Side-chain substitutions at the interface of a minibinder with glutaredoxin

The surface of glutaredoxin covered by the binder consisted of a tryptophan-bearing loop and the start of the adjoining helix, which presented proline, tyrosine, glutamine and arginine. All structures and binding effects described here were computed, and none was measured.

Target sequence: MEPVPVTIYTRSWCPYCQRALALLQRRGIGYRELSLDDGPAVREEMIARSGRRTVPQVFIGDHHVGGSDDLAAIERSGELDRLLAEHAQPANQPTP

Starting sequence of the 88-residue minibinder: SELVERYIRLFLRLARRMGASREDRELFALAFRYKVSRQNFKSEEEVERFLRPFRRAFKGFLKSVGVEFDEELMREFEREFVEVWRNR

Predicted starting complex, target first:
């Protein structure tokens, strides 16, 4: 699969998850969604990577952005664009 | 669809009657719309199976924003939701 720099952890019935996803979609930013509804392994991964127990959690590459408010904050400041540009380089993504 | 919009209007009225702010009502409505728009209920049992996790999630959300959950208003909403489905 083409490497997408953004990963977002979500779950069902999560308003802040939907708000974060809407921001990414409005900006045309590709992302990989990992749902905690798929099982405890996803939740454990999120906690291990973020140190947080709540959704959403957003990553750009290995950079932990945080939740919905954190994503919105870096969008407003311009840091989101900078982080995305920084991670646009992995051009050798193989398939799937 | 017209049916999904009717469900959303019922939810927004419930949230308003519970005392949630417009911002909070509209925020939770994002999750509600996402879930309800993907439903094609074939029986009352499926409606009840949808309403159970909704009630749990909404109660948790209201607690997180400092709004008291009113059991009677919730039961009234559930009856209205089923009725909208029955008359679809």
């Amino acid at each position: 699969m083409e490497p997408v720099p953004v990963t977002i952890y979500t779950r069902s019935w999560c308003p802040y998850c939907q708000r974060a996803l809407a921001l990414l979609q409005r900006r045309g930013i590709g992302y990989r969604e990992l749902s905690l509804d798929d099982g405890p392994a996803v939740r454990e991964e999120m906690i291990a990577r973020s140190g947080r127990r709540t959704v959403p959690q957003v990553f750009i590459g290995d950079h932990h952005v945080g939740g919905s408010d954190d994503l919105a904050a870096i969008e407003r400041s311009g840091e989101l664009d900078r982080l995305l540009a920084e991670h646009a380089q992995p051009a050798n993504q193989p398939t799937p | 669809s017209e049916l999904v919009e009717r469900y959303i209007r019922l939810f927004l009225r419930l949230a308003r009657r519970m005392g949630a702010s417009r911002e909070d009502r509209e925020l939770f409505a994002l999750a509600f719309r996402y879930k309800v728009s993907r439903q094609n209920f074939k029986s009352e049992e499926e409606v009840e199976r949808f309403l159970r996790p909704f009630r749990r999630a909404f109660k948790g959300f209201l607690k997180s924003v400092g709004v008291e959950f009113d059991e009677e208003l919730m039961r009234e909403f559930e009856r209205e939701f089923v009725e909208v489905w029955r008359n679809r």

In the starting model, the target's loop residue W13 lay against F28, A31, F32 and K35 of binder helix 2 and F50, F54 and A57 of binder helix 3. On the target's helix, P15 met the binder's L27, F28, A31 and F61. Binder L27 also reached target Y16 and R19, binder L30 touched target Q18 and R19, and binder Y34 rested on Q18. Each variant was made from, and compared with, the best design so far, called the incumbent. All substitutions were in the binder.

In models of the complex, the F32K/F54R variant bound far less favorably than the incumbent. Both phenylalanines, one from each contacting helix, had lain against target W13, and with positively charged residues in their place no reliable binding arrangement emerged. The indole ring probably needed nonpolar neighbors, although the effects of the two substitutions could not be separated.

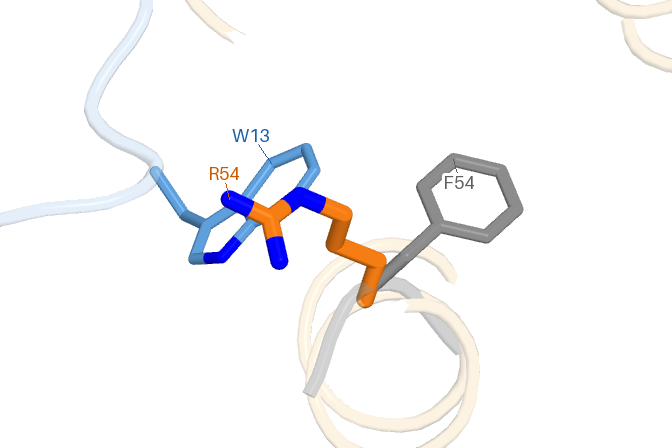
F54R beside target W13, overlaid on the incumbent's pose, with the old side chain in gray, the new one in orange and the target residue in blue. Each close-up shows one of several predicted models, with close polar atoms joined by dashes; the text counts only contacts that most of the models share.

The predicted consequence of L27W was greatly weakened binding. The leucine, on helix 2, had fitted against target P15, Y16 and R19, whereas the tryptophan variant could not be placed with confidence. Its fused rings may have been too large for the site.

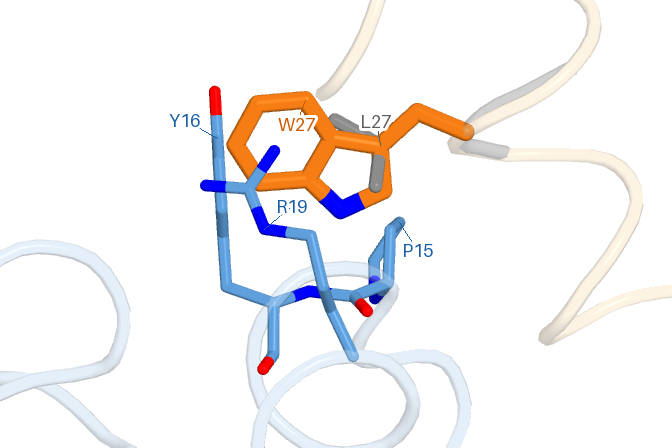
L27W overlaid on the incumbent's pose, with target P15, Y16 and R19.

In terms of computed binding, A57W was a long step backward. The alanine on helix 3 had touched target W13, and the variant had no well-defined position on the target. Where a methyl group already reached the target's indole, there was probably little room for a second one.

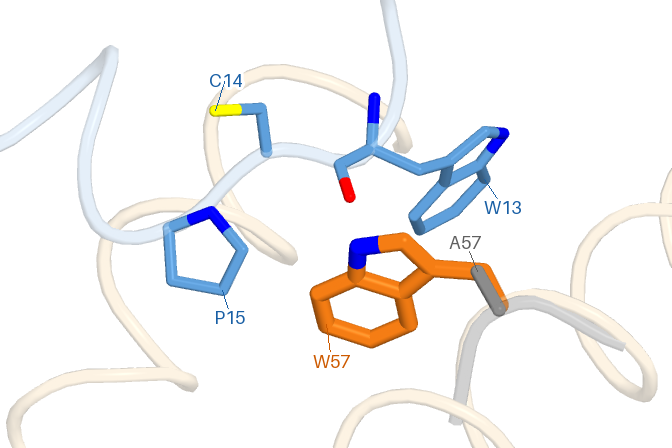
A57W overlaid on the incumbent's pose, with target W13, C14 and P15.

For K35M, predicted binding improved greatly. The lysine on helix 2 had lain against target W13; methionine kept that contact and extended it to target S12. A flexible chain without the terminal positive charge plausibly settled more easily along the loop. This variant became the incumbent, and M35 was carried forward.

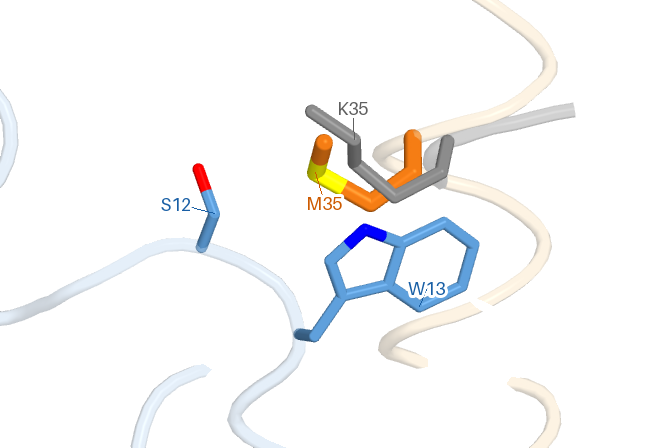
K35M with target S12 and W13.

When the binder carried L27K, its expected affinity fell sharply. The leucine's fit against target P15, Y16 and R19 gave way to an uncertain placement of the binder. Lysine would have brought a positive charge near that of R19 while removing a branched nonpolar surface, and either could have been costly.

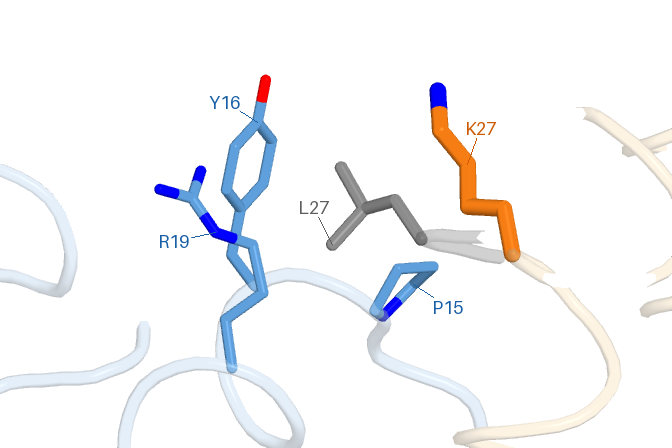
L27K with target P15, Y16 and R19.

In the modelled complex, the L27T variant bound less favorably than the incumbent. Threonine still touched target Y16 and formed a hydrogen bond to R19, but it lost the leucine's contact with P15. The new polar interaction apparently did not repay the lost packing.

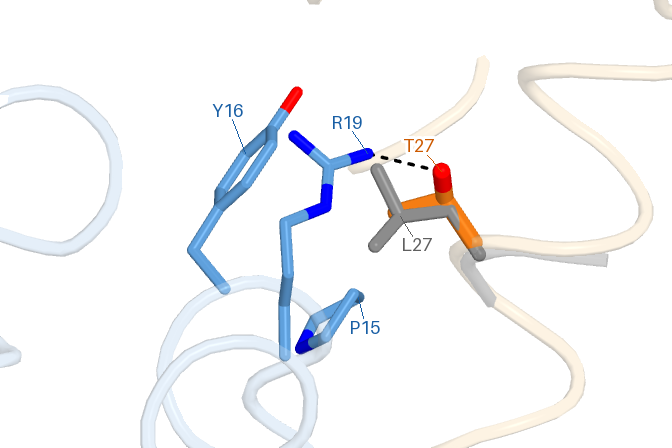
L27T with target P15, Y16 and R19.

The computed consequence of L27V/F61M was much weaker binding. Valine retained target P15 and R19 but no longer reached Y16, while the methionine on helix 3 met P15 as the phenylalanine had. Binder F28 also lost its contact with target W13, which suggested that the pair disturbed the fit beyond the substituted positions.

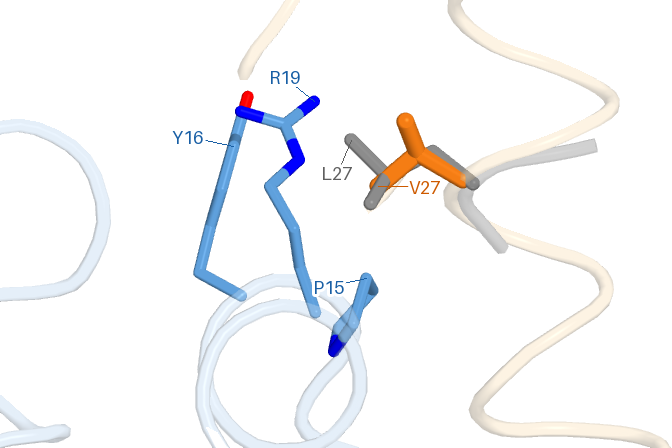
L27V with target P15, Y16 and R19.

For predicted binding, F54V was a major setback. Valine remained in contact with target W13, so the identity of the partner did not explain the loss. A small side chain branched at the beta carbon probably covered the indole less well than a phenyl ring, and it may also have suited helix 3 less.

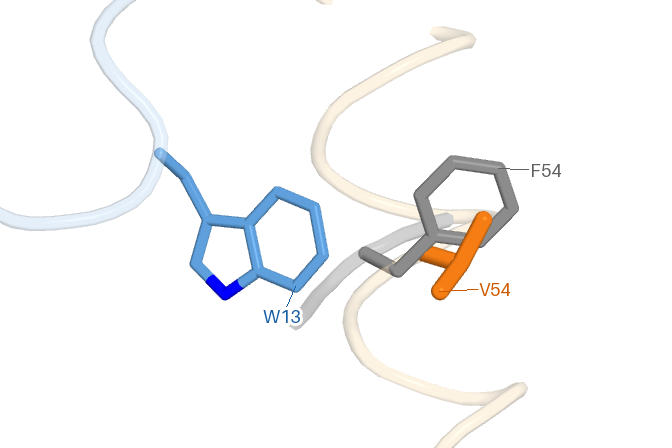
F54V with target W13.

With L27I/F54Y, modelled binding worsened greatly. Isoleucine kept the contacts with target P15, Y16 and R19, and tyrosine stayed against target W13, leaving no evident cause among the contacts. One possibility was that the added hydroxyl was poorly accommodated among the nonpolar groups around W13.

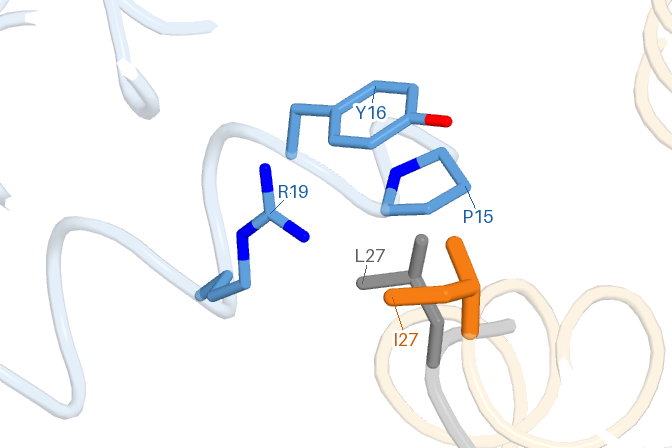
L27I with target P15, Y16 and R19.

Once M35F/A57Y was introduced, predicted affinity dropped steeply. Methionine had lain along target S12 and W13, and alanine against W13, but no dependable complex was obtained with aromatic rings at both positions. Crowding seemed likely, as with A57W, although M35F was not examined alone.

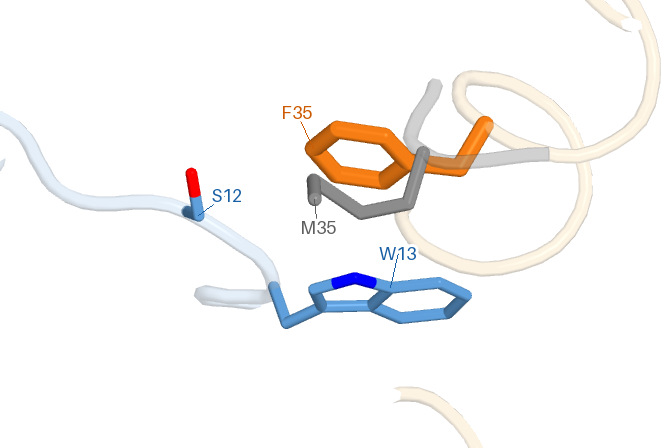
M35F with target S12 and W13.

In models of the complex, the variant with L27I alone bound less favorably than the incumbent. Target P15, Y16 and R19 all remained in contact, so the cause may have lain in finer matters of shape or in isoleucine's lower preference for helices. The loss was smaller than with L27I/F54Y, implying that F54Y had added a penalty in that pair.

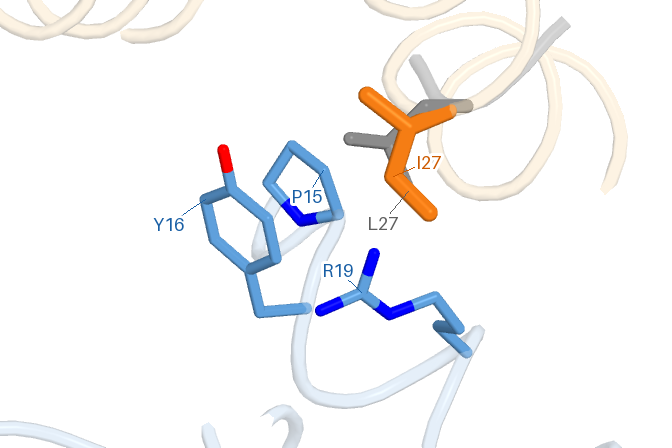
L27I beside target P15, Y16 and R19.

The expected consequence of L27A was severely weakened binding. The binder could no longer be positioned reliably, presumably because a methyl group could not span target P15, Y16 and R19 as leucine had. Being nonpolar and favorable to a helix did not appear to be enough here.

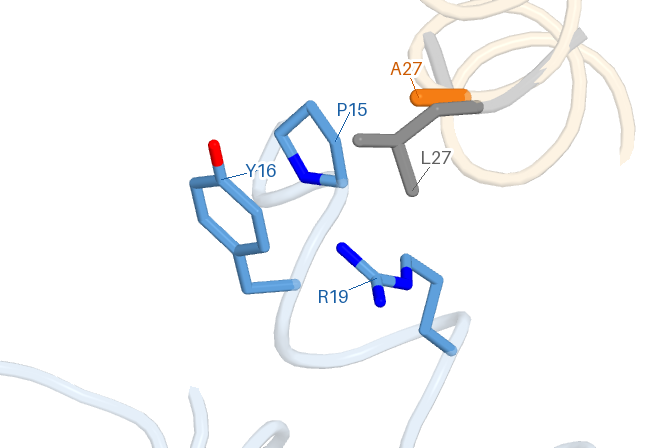
L27A with target P15, Y16 and R19.

In terms of modelled binding, L27D was a large step backward. Aspartate could in principle have paired with target R19, yet no convincing bound arrangement was found. A short, charged side chain was probably a poor replacement for leucine against the rings of target P15 and Y16.

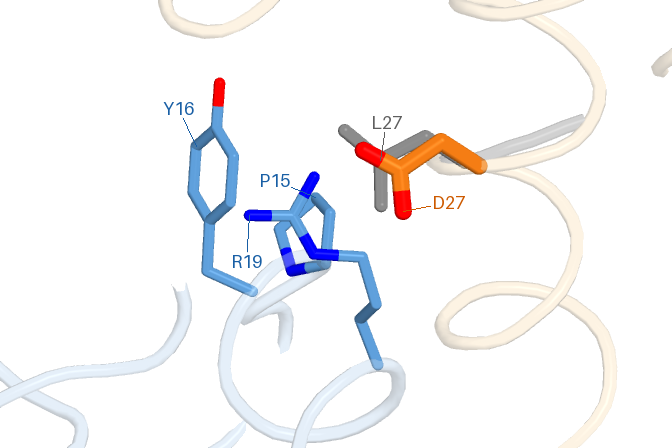
L27D overlaid on the incumbent's pose, with target P15, Y16 and R19.

For Y34Q, predicted binding held about level. Glutamine rested against target Q18 from helix 2 just as tyrosine had, suggesting that this contact did not require an aromatic ring. With no clear gain, the incumbent kept Y34.

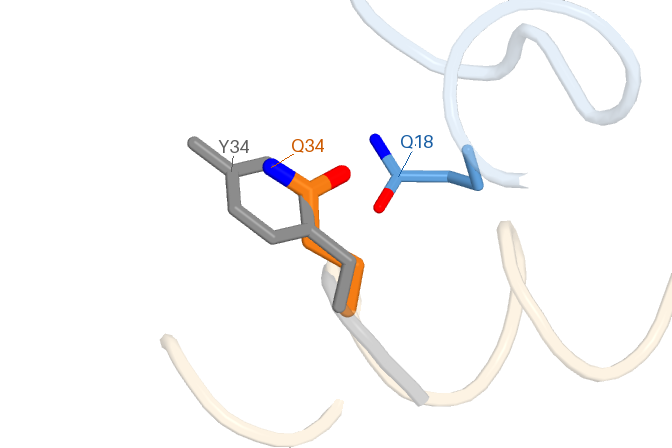
Y34Q with target Q18.

When the binder carried L27Y/A31S, its computed affinity fell a long way. The leucine had covered target P15, Y16 and R19, and the alanine, one helical turn along, had sat against target W13 and P15; the variant's placement was uncertain. Both substitutions added size and a hydroxyl beside largely nonpolar rings, and either might have been responsible.

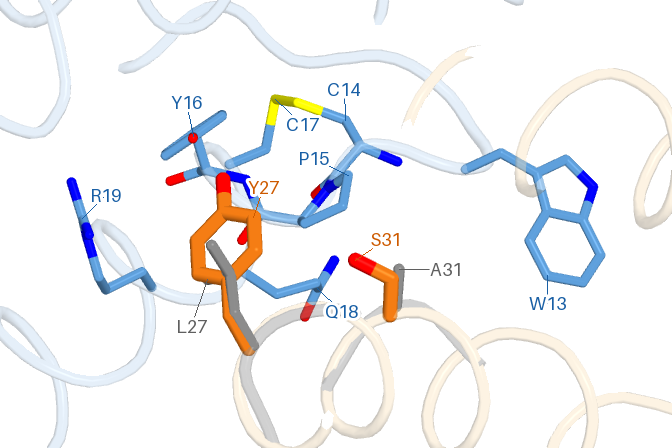
L27Y/A31S overlaid on the incumbent's pose, with the target segment from W13 to R19.

In the modelled complex, the A31Y/A57E variant bound far less favorably than the incumbent. Both alanines had bordered target W13, and their replacement left no trustworthy binding geometry. A bulky ring and a carboxylate probably prevented the close approach that the methyl groups had allowed, though their shares of the loss were unknown.

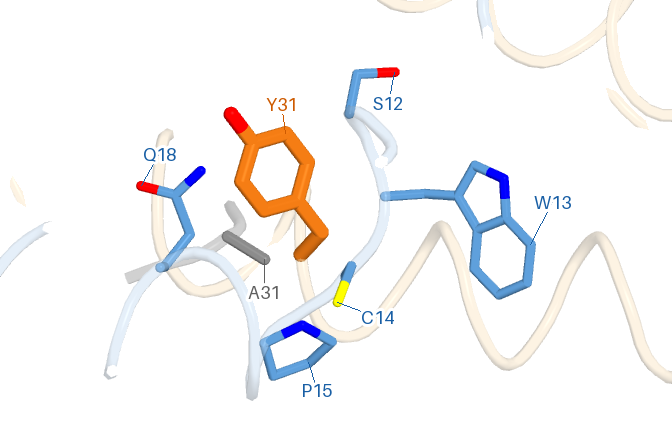
A31Y with target S12, W13, C14, P15 and Q18.

The predicted consequence of L27F/Y34D was roughly preserved binding. Phenylalanine met target P15, Y16 and R19 as leucine had, and aspartate added a hydrogen bond to the existing contact with target Q18, but binder F28 and F61 both lost touch with P15. Gains and losses may have cancelled. Position 27 could thus accept a plain phenyl ring, at least in this pairing, but the incumbent was retained.

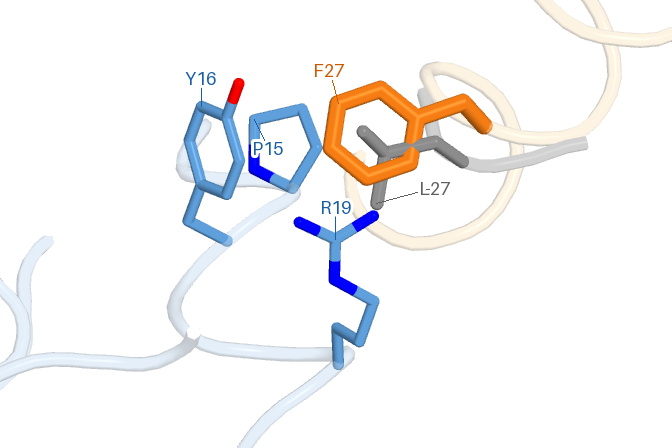
L27F with target P15, Y16 and R19.

For computed binding, F61E was a severe setback. The phenylalanine on helix 3 had rested on target P15, and the glutamate variant could not be located on the target with any assurance. Aromatic rings pack well against proline, an interaction that a carboxylate was unlikely to replace.

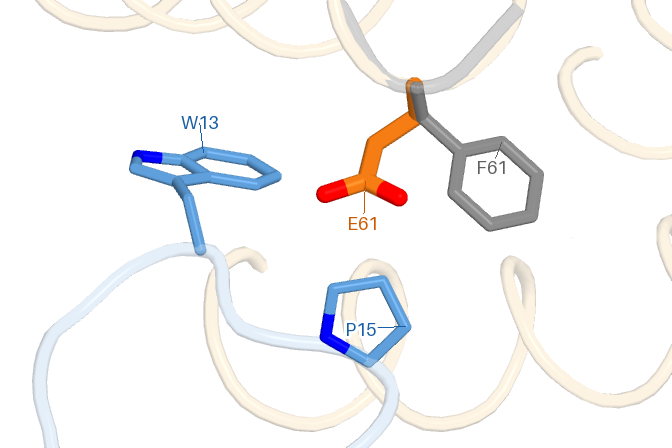
F61E overlaid on the incumbent's pose, with target W13 and P15.

With Y34R/M35E, predicted binding improved. Arginine kept the tyrosine's contact with target Q18, added a hydrogen bond to it and formed a salt bridge with E33 on a strand of the target. Glutamate lay along target S12 and W13 as methionine had, and also formed a hydrogen bond to the W13 backbone. The pair probably gained by adding polar interactions without giving up packing, although neither substitution could be credited alone. Both were kept in the new incumbent.

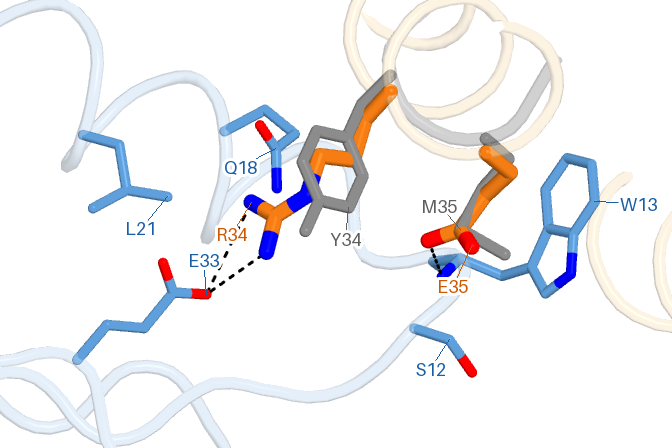
Y34R/M35E with target S12, W13, Q18, L21 and E33.

This variant was the best design overall. It differed from the start by Y34R/K35E, position 35 having passed through methionine, and it was predicted to bind far better than the starting design, with a confidently modelled interface.

Final sequence: SELVERYIRLFLRLARRMGASREDRELFALAFRREVSRQNFKSEEEVERFLRPFRRAFKGFLKSVGVEFDEELMREFEREFVEVWRNR

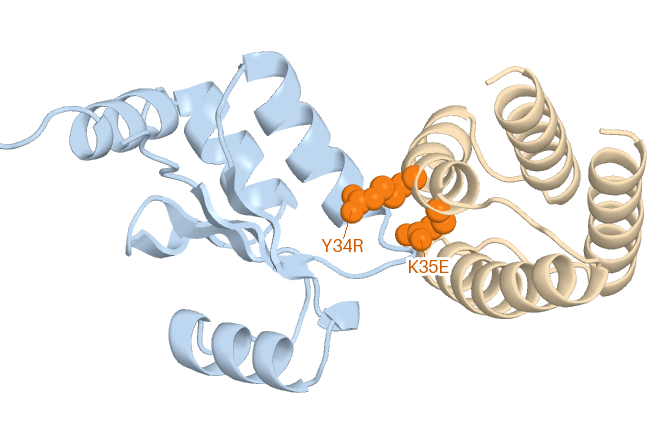
The whole final complex, with the target in pale blue, the binder in pale orange and the substituted binder side chains R34 and E35 as orange spheres.

Taken together, the predictions favored a binder that enclosed target W13 and P15 in a closely fitted nonpolar surface. That surface combined phenylalanines at binder positions 28, 32, 50, 54 and 61 with small alanines at 31 and 57. Single substitutions supported the choice of F54, A57 and F61, whereas A31 and F32 were changed only in pairs, and the roles of F28, F50 and the neighboring L30 rested on modelled contacts alone. At binder position 27, leucine was preferred for spanning target P15, Y16 and R19; even isoleucine fell short, and phenylalanine matched it in the one pairing examined.

The predicted gains came at binder positions 34 and 35. Position 34 tolerated varied polar side chains against target Q18, and position 35 did better with methionine than with lysine along target S12 and W13. The most favored combination was arginine at 34, reaching target Q18 and E33, with glutamate at 35, bonding to the target's W13 backbone. The predictions argued against enlarging the alanines, shortening L27 or F54, placing tryptophan at 27, and introducing charges or hydroxyl groups into the nonpolar center of the interface.